A loop histidine, met by several antibody side chains at once, is the most distinctive residue of this site on a nuclear transport factor 2 family protein from Streptomyces. The binder is an antibody Fv, with its heavy chain (HC) and light chain (LC) each numbered sequentially. All structures and outcomes here are computed predictions, and none has been checked by experiment.

Target sequence: MAPAPQETVDLLNDYFGALEAKDFDRLRAFYADDVTLTFANHPTITGADHVLALMTDLAGKLERIEHRLLRVWQEGDGVVILEVRCVYHLNDGGVIEITACSVFAITDGKLADLRLYVDHAPVDAVLG

Starting Fv: VH: QVQLQESGPGLVKPSQTLSLTCSFSGFSLSTSNMAVGWIRQPSGKGLEWLAHIAYDDTTYYNPSLKSRLTISKDTSKNQVSLKITSVTAADTAVYFCAHLETLFYAFFYWGQGTLVTVSS VL: DIQMTQSTSSLSASVGDRVTITCRASQSIGVHLNWYQQKPGKAVKLLIYYASLLQSGVPSRFSGSGSGTDYTLTISSLQQEDFATYFCQQSLRRPSTFGQGTKLEIK

The two are predicted to dock like this:
């Protein structure tokens, strides 16, 4: 497993930057039209508009979210593995930090598949 | 192979407590991000959400009925129970239990329902 | 509470017809809209969730659309087994609420 090239790291930071800025038009542009997303054990959803709706719904429930890329690897033809520290700033001033491991597929500079492996229970308990 | 089945008394007298049990298979309420809920439908009328209980024991109740409702689970038996106190004729309905997917808040799988009639 | 209105309680159609069933929310609910099918004596079946996502095992002739307050379930070519009652449900805020239903009957 090799460290990801800087181009991949830049793409990921730009993607998370769009989400953090709540710039949803820019965020959508990162997704392939037929992108898939699987969040933990939930059913897989398909389509850029559906993935965007899930992300905008989550972002809308928070004051702010921060993503800190910890380590990023790339294997073969566009399979990217990333460790991400997620810092959730709640509307009441509380803060929850969790770490996720994600597997992304990147095709032609677009996110084609997003698999988010995370114990989201601490956030779910608060956002309810 | 998710399956749910309701059981209940069929007939209940006014002022008594209505007890319902949902038995399910094909998923575990203790090890998944899932919930089981209760929905009722009076004859010829729409659906009304009553309550649900999540894997972490968090309970949610329809505010209009909250003082009369109690939902509980028995994870070892794959069962969820609902009690409704002080029943009246207005509680006559078909009662459904259903598997709630907690990310999308949609009832992915339902039981066939059980009719409960409140009559003297 | 968010009220869900299905303005048509009964709709007649023939096999092969394109059918649309509408649902309106009393306030904006975004993608938090689900559609269900109910037949007498059978378990209720989820058709569409998140406004437009098709549930596994549901035929592709079913589709959902809409956002904000106005939502549509479409059956592109009605089949004999599609005669049923259809309910919408909002899932944005508790209590989760349902439309009163639209009964689709054979013409």
């Amino acid at each position: 497993m090799a460290p990801a090239p800087q181009e991949t790291v830049d793409l990921l930071n730009d993607y998370f930057g769009a989400l953090e800025a709540k710039d949803f038009d820019r965020l959508r542009a990162f997704y392939a039209d037929d992108v898939t997303l699987t969040f933990a054990n939930h059913p897989t959803i398909t389509g850029a508009d559906h993935v965007l709706a899930l992300m905008t719904d989550l972002a809308g429930k928070l004051e702010r979210i921060e993503h800190r890329l910890l380590r990023v690897w790339q294997e073969g033809d566009g399979v990217v593995i990333l460790e991400v520290r997620c810092v959730y700033h709640l509307n009441d001033g509380g803060v929850i930090e969790i770490t996720a491991c994600s597997v992304f597929a990147i095709t032609d500079g677009k996110l084609a598949d997003l698999r988010l492996y995370v114990d989201h229970a601490p956030v779910d308990a608060v956002l309810g | 192979q998710v399956q749910l089945q309701e059981s209940g008394p069929g007939l209940v007298k006014p002022s008594q407590t209505l007890s319902l049990t949902c038995s399910f298979s094909g998923f575990s309420l203790s090890t998944s991000n899932m919930a089981v809920g209760w929905i009722r439908q009076p004859s010829g009328k729409g659906l009304e959400w009553l309550a649900h209980i999540a894997y972490d024991d968090t309970t949610y109740y329809n505010p209009s009925l909250k003082s009369r409702l109690t939902i509980s689970k028995d994870t070892s038996k794959n069962q969820v129970s609902l009690k409704i106190t002080s029943v009246t004729a207005a509680d006559t309905a078909v009662y459904f239990c259903a598997h709630l997917e907690t990310l999308f808040y949609a009832f992915f799988y339902w039981g066939q329902g059980t009719l409960v009639t409140v009559s003297s | 509470d968010i009220q869900m209105t299905q303005s048509t309680s009964s709709l007649s159609a023939s096999v092969g017809d394109r059918v649309t069933i509408t649902c309106r929310a009393s306030q904006s609910i975004g993608v938090h809209l689900n559609w269900y099918q109910q037949k007498p004596g059978k378990a209720v079946k989820l058709l569409i969730y998140y406004a437009s996502l098709l549930q596994s095992g549901v035929p592709s002739r079913f589709s959902g659309s809409g956002s904000g307050t106005d939502y549509t379930l479409t059956i592109s070519s009605l089949q004999q087994e599609d005669f049923a009652t259809y309910f919408c449900q909002q899932s944005l805020r508790r209590p989760s609420t349902f439309g009163q239903g639209t009964k689709l009957e054979i013409k």

At the start, target H42 is contacted by HC N33, E101 and L103, while HC F104 lies against target P43 and I45. The LC faces a target helix bearing H50, A53, L54 and D57. Each design is made from the running best and compared with it.

## Design 1: LC H32→V

LC H32 in CDR-L1 forms a hydrogen bond with target D57. Its replacement by valine is predicted to be strongly deleterious, and the starting Fv remains the running best. No reliable pose emerges. Valine has no polar side-chain group, so losing the bond to the carboxylate is a plausible cause.

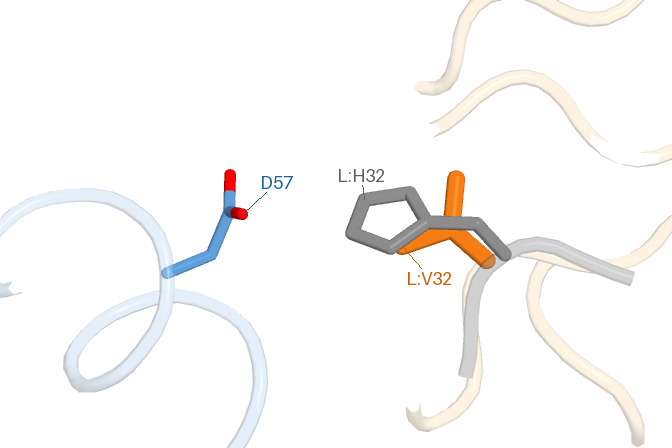
LC H32→V is shown with target D57, with the old side chain in gray, the new one in orange and the target in blue. In every panel, a dashed line is a polar contact in that particular model; the description keeps to bonds found in a majority of the models.

## Design 2: LC L53→I

In CDR-L2, LC L53 rests against target I45 and H50. Isoleucine here is predicted to be beneficial, and this design becomes the running best. The new side chain keeps both partners, and LC Y50 gains contact with target D57. Moving the branch closer to the backbone may improve the fit while preserving hydrophobic character.

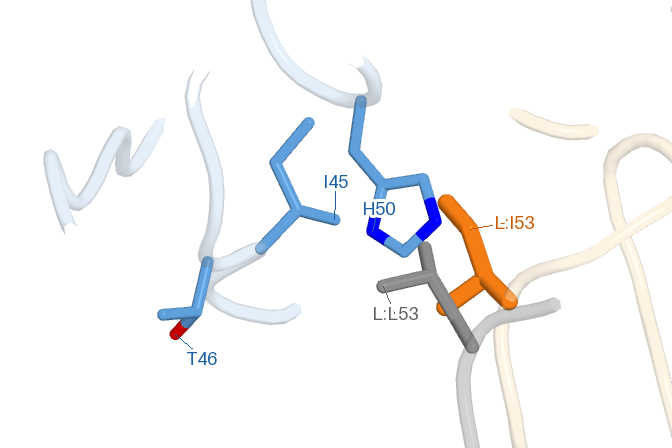
LC L53→I is shown with target I45, T46 and H50.

## Design 3: LC S52→N

The neighboring LC S52 is hydrogen-bonded to target H50. Exchanging it for asparagine is predicted to be strongly deleterious, so serine stays. Asparagine still bonds to target H50, but HC F104 loses its contact with target P43. Accommodating the longer side chain may shift the Fv enough to disturb packing elsewhere.

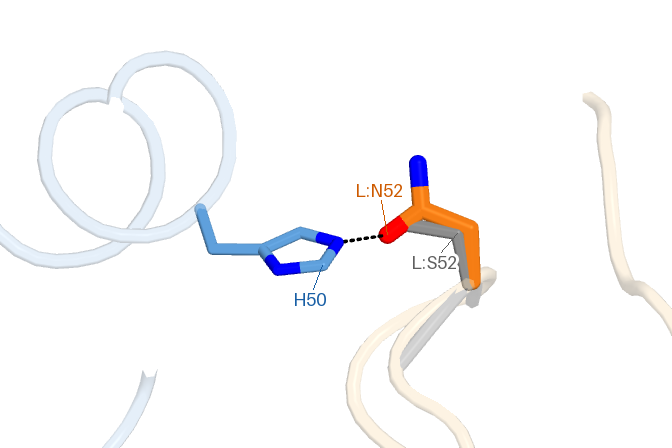
LC S52→N appears beside target H50.

## Design 4: HC N33→L

HC N33 in CDR-H1 lies against target H42. With leucine in its place, the effect is predicted to be deleterious, and the replacement is dropped. Leucine also contacts target H42, while LC Y50 no longer meets target D57. A somewhat bulkier, nonpolar group may sit less comfortably beside this polar loop.

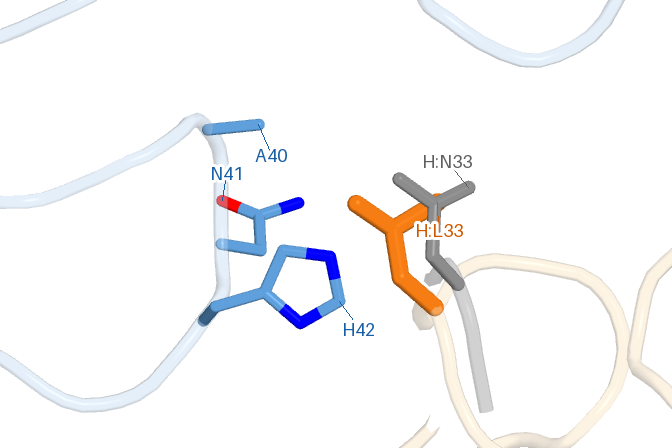
HC N33→L is drawn with target A40, N41 and H42.

## Design 5: HC Y55→V

HC Y55 in CDR-H2 only grazes target A121. Valine is predicted to be neutral, leaving the running best as it is. The shorter side chain makes no consistent target contact, which suggests that the ring contributes little at this stage.

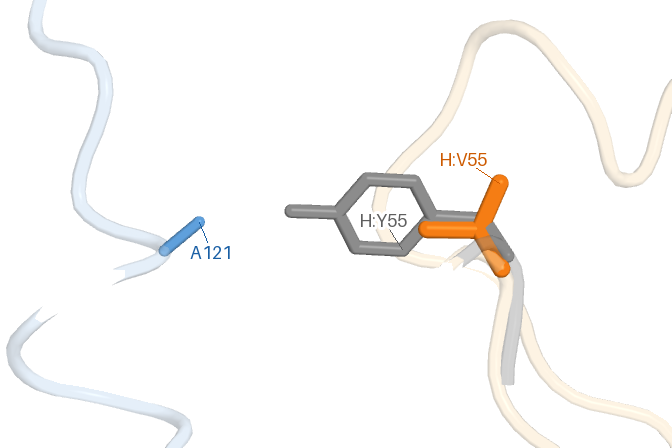
HC Y55→V is shown near target A121.

## Design 6: HC F104→Q

The ring of HC F104 in CDR-H3 covers target P43 and I45. A change to glutamine is predicted to be strongly deleterious and is discarded. The complex cannot be modelled with confidence. A polar amide is probably a poor substitute for a phenyl ring on this hydrophobic patch.

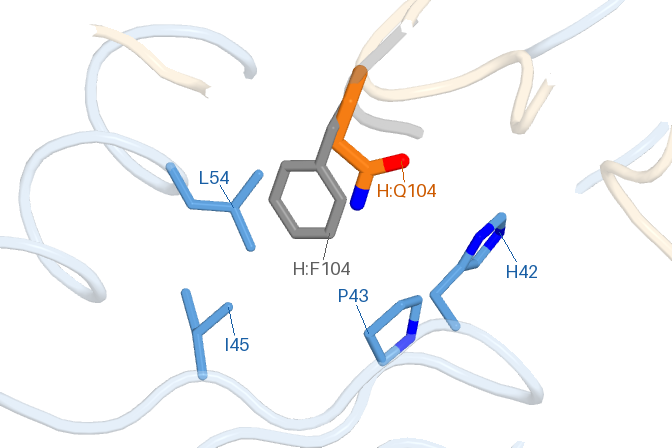
HC F104→Q is laid onto the earlier design's pose, with target H42, P43, I45 and L54.

## Design 7: HC S32→Q + HC T102→H

HC S32 in CDR-H1 makes marginal contact with target N41, as does HC T102 in CDR-H3 with target H42. Together, the replacements are predicted to be strongly deleterious, and neither is kept. The pose is uncertain. Both new side chains are larger and could crowd the target loop, but their effects cannot be separated.

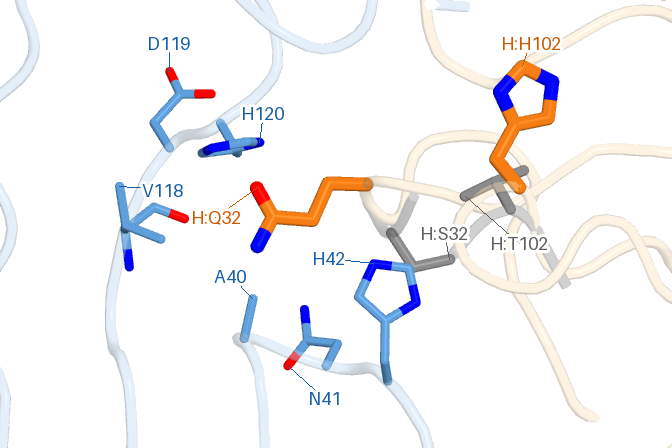
HC S32→Q + HC T102→H is overlaid on the earlier design's pose, with target A40, N41, H42, V118, D119 and H120.

## Design 8: LC V31→K

In the running best, LC V31 of CDR-L1 lightly brushes target A53. Lysine at this position is predicted to be strongly deleterious, so valine is retained. There is no dependable pose, and the faint original contact does not explain so large an effect. A long, charged side chain may be hard to accommodate against the helix.

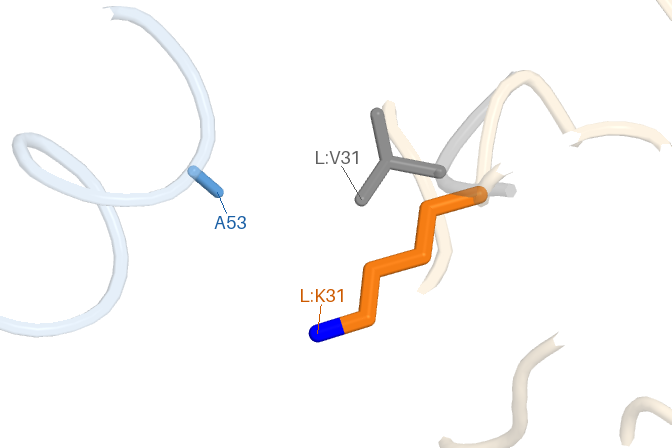
LC V31→K is placed on the earlier design's pose, beside target A53.

## Design 9: HC F104→M

Methionine replaces HC F104, which sits on target P43 and I45. This is predicted to be strongly deleterious, and phenylalanine stays. The variant has no well-defined placement on the target. Since methionine is nonpolar but flexible, the patch may need the ring's flat, rigid shape as well as its hydrophobicity.

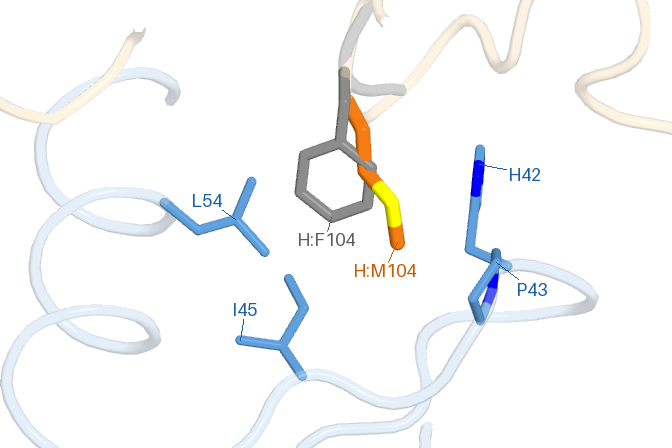
HC F104→M is shown with target H42, P43, I45 and L54.

## Design 10: HC N33→G + HC A54→R

HC N33 contacts target H42, whereas HC A54 in CDR-H2 has no stable target partner. The pair of replacements is predicted to be beneficial, and both enter the running best. HC G33 only skims target H42, while HC R54 lies along target D124 and hydrogen-bonds to its backbone. The backbone of HC S32 also gains a hydrogen bond to target N41. Arginine's reach may extend the interface, and glycine may let CDR-H1 settle closer, but neither can be credited alone.

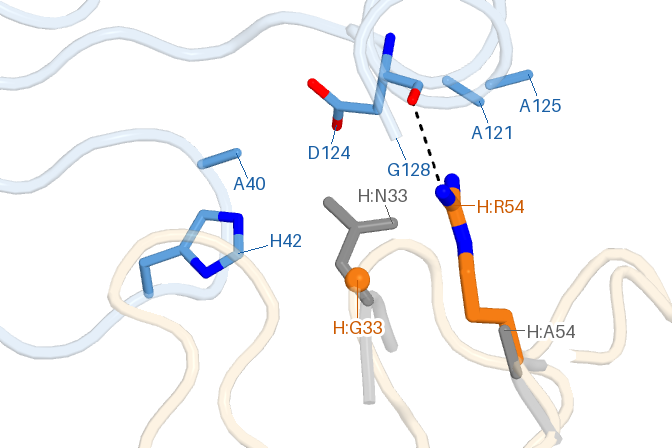
HC N33→G + HC A54→R is drawn with target A40, H42, A121, D124, A125 and G128.

## Design 11: HC T58→N

HC T58 in CDR-H2 makes no persistent contact with the target. Asparagine is predicted to be neutral and is not adopted. It just reaches target A125, probably too peripheral a contact to matter.

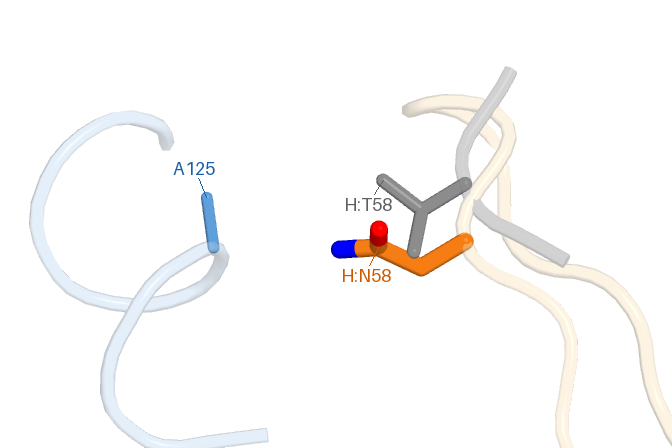
HC T58→N appears near target A125.

## Design 12: HC E101→D

HC E101 in CDR-H3 hydrogen-bonds to target H42 and lies against both H42 and P43. Shortening it to aspartate is predicted to be beneficial, giving a new running best. Aspartate keeps the bond and packing with target H42 but releases P43. HC T31 now contacts target N41, and new hydrogen bonds join HC S32 to target N41 and HC Y55 to target D124, although LC Y50 loses target A53. The shorter acid may draw the HC loops closer while still pairing with the histidine.

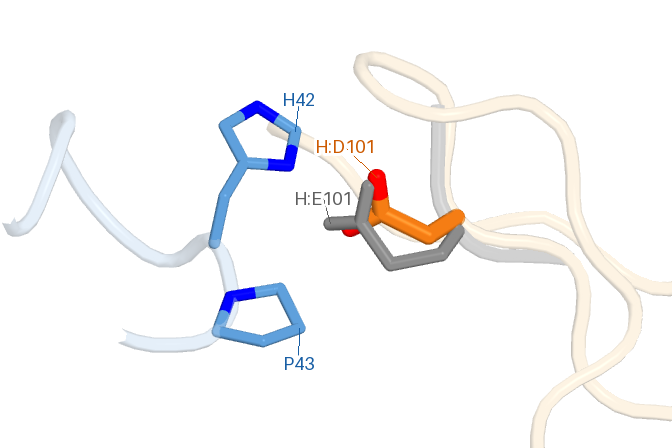
HC E101→D is shown with target H42 and P43.

## Design 13: HC D101→S + HC F104→V

HC D101 bonds to target H42, and HC F104 now spans target P43, I45 and L54. Replacing both is predicted to be strongly deleterious, and the running best stands. No trustworthy pose results. Loss of the ring could suffice, given the other replacements of HC F104, so the cost of serine itself is unknown.

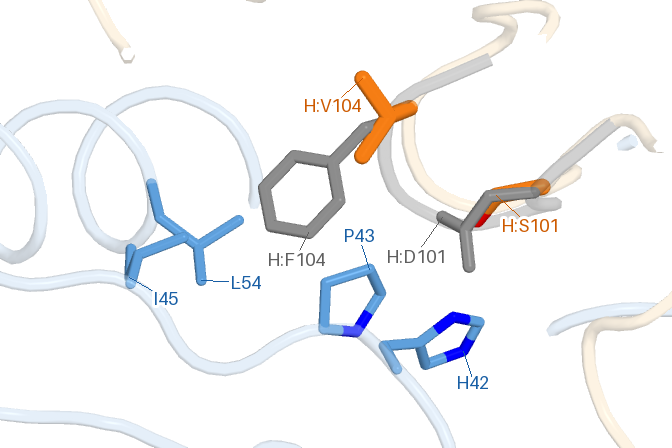
HC D101→S + HC F104→V is superimposed on the earlier design's pose, with target H42, P43, I45 and L54.

## Design 14: HC G33→Y

HC G33 has only glancing contact with target H42. Introducing tyrosine is predicted to be strongly deleterious, so glycine remains. The ring meets target A40, H42 and A121, and the tyrosine hydrogen-bonds to target D119 and the backbones of V118 and H120. However, HC T31 and S32 lose their hold on target N41. The bulky residue probably displaces CDR-H1, at a cost that its own contacts do not repay.

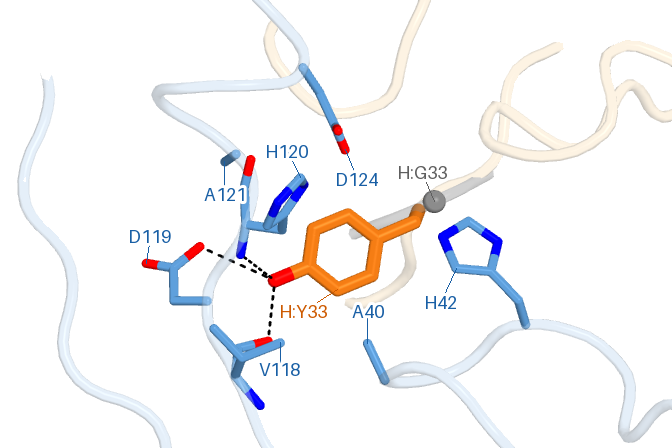
HC G33→Y is drawn with target A40, H42, V118, D119, H120, A121 and D124.

## Design 15: HC Y105→N

HC Y105 in CDR-H3 forms a hydrogen bond with the backbone of target G128. The change to asparagine is predicted to be neutral, and tyrosine is kept. Asparagine has no lasting target contact. Target G128 ends the chain and may be mobile, which could make this bond dispensable.

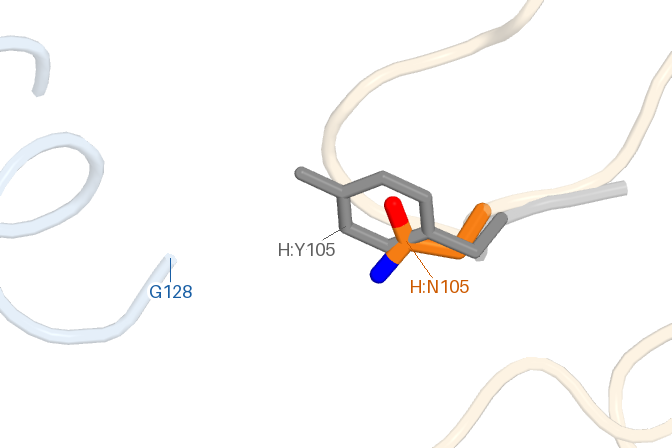
HC Y105→N is shown beside target G128.

## Design 16: HC F104→L

Leucine takes the place of HC F104, the partner of target P43, I45 and L54. The result is predicted to be strongly deleterious and is not carried forward. Leucine retains target P43 and I45 but misses L54. HC T31 loses its packing with target N41, HC S32 loses its side-chain bond there, and LC Y49 trades target I45 for a hydrogen bond to the backbone of target T44. HC D101 gains contact with target P43, and LC V31 with target A53. The smaller side chain apparently cannot bridge loop and helix, letting the interface shift.

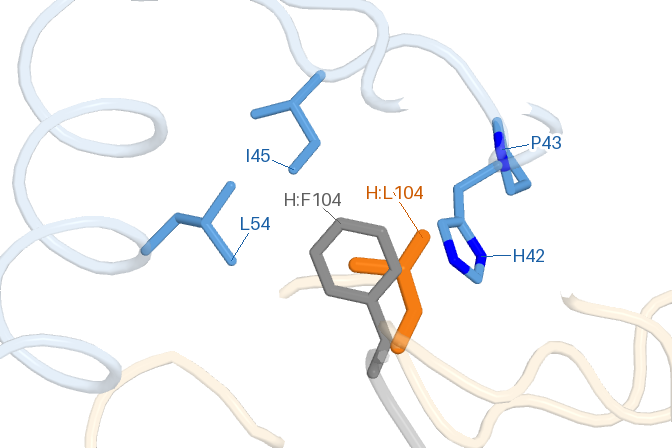
HC F104→L appears with target H42, P43, I45 and L54.

## Design 17: HC M34→V + LC S96→F

HC M34 in CDR-H1 scarcely reaches target N41, and LC S96 in CDR-L3 has no regular target contact. The combination is predicted to be neutral, leaving the running best unchanged. Neither new residue engages the target consistently, so both positions probably lie outside the working interface.

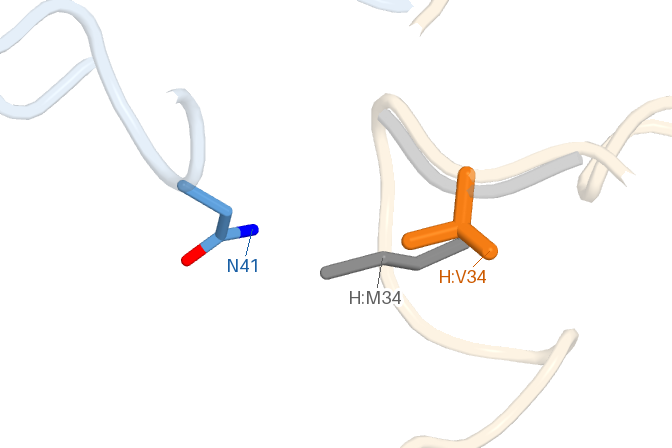
HC M34→V is shown near target N41.

## The final design

The overall best is design 12, which carries HC N33→G + HC A54→R + HC E101→D + LC L53→I. Relative to the start, this set is predicted to be strongly beneficial, and its interface is modelled with confidence.

Final Fv: VH: QVQLQESGPGLVKPSQTLSLTCSFSGFSLSTSGMAVGWIRQPSGKGLEWLAHIRYDDTTYYNPSLKSRLTISKDTSKNQVSLKITSVTAADTAVYFCAHLDTLFYAFFYWGQGTLVTVSS VL: DIQMTQSTSSLSASVGDRVTITCRASQSIGVHLNWYQQKPGKAVKLLIYYASILQSGVPSRFSGSGSGTDYTLTISSLQQEDFATYFCQQSLRRPSTFGQGTKLEIK

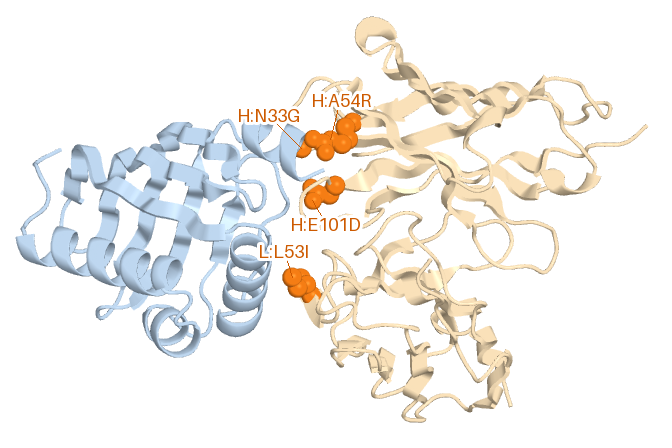
The whole final complex is shown with the target in pale blue, the binder in pale orange and the side chains that differ from the start as orange spheres.

## What the target asks of a binder

At the center, the predictions favor a short acid at HC 101 to pair with target H42, and phenylalanine at HC 104 to span target P43, I45 and L54. HC L103 and F108 add nonpolar packing, though neither is varied. Glycine at HC 33 and arginine at HC 54 are favored as a pair, with CDR-H1 close to target N41 and CDR-H2 reaching target D124.

Along the target helix, the predictions favor histidine at LC 32 for hydrogen bonding to target D57, a compact serine at LC 52 for target H50, and isoleucine at LC 53 against target I45 and H50. Peripheral positions such as HC 58 and HC 105 tolerate the replacements tried.

The predictions argue against giving up the ring at HC 104, placing bulky residues at HC 33, or enlarging HC 32 and HC 102 together. On the LC, they disfavor lysine at 31, valine at 32 and asparagine at 52, the last even though its hydrogen bond survives.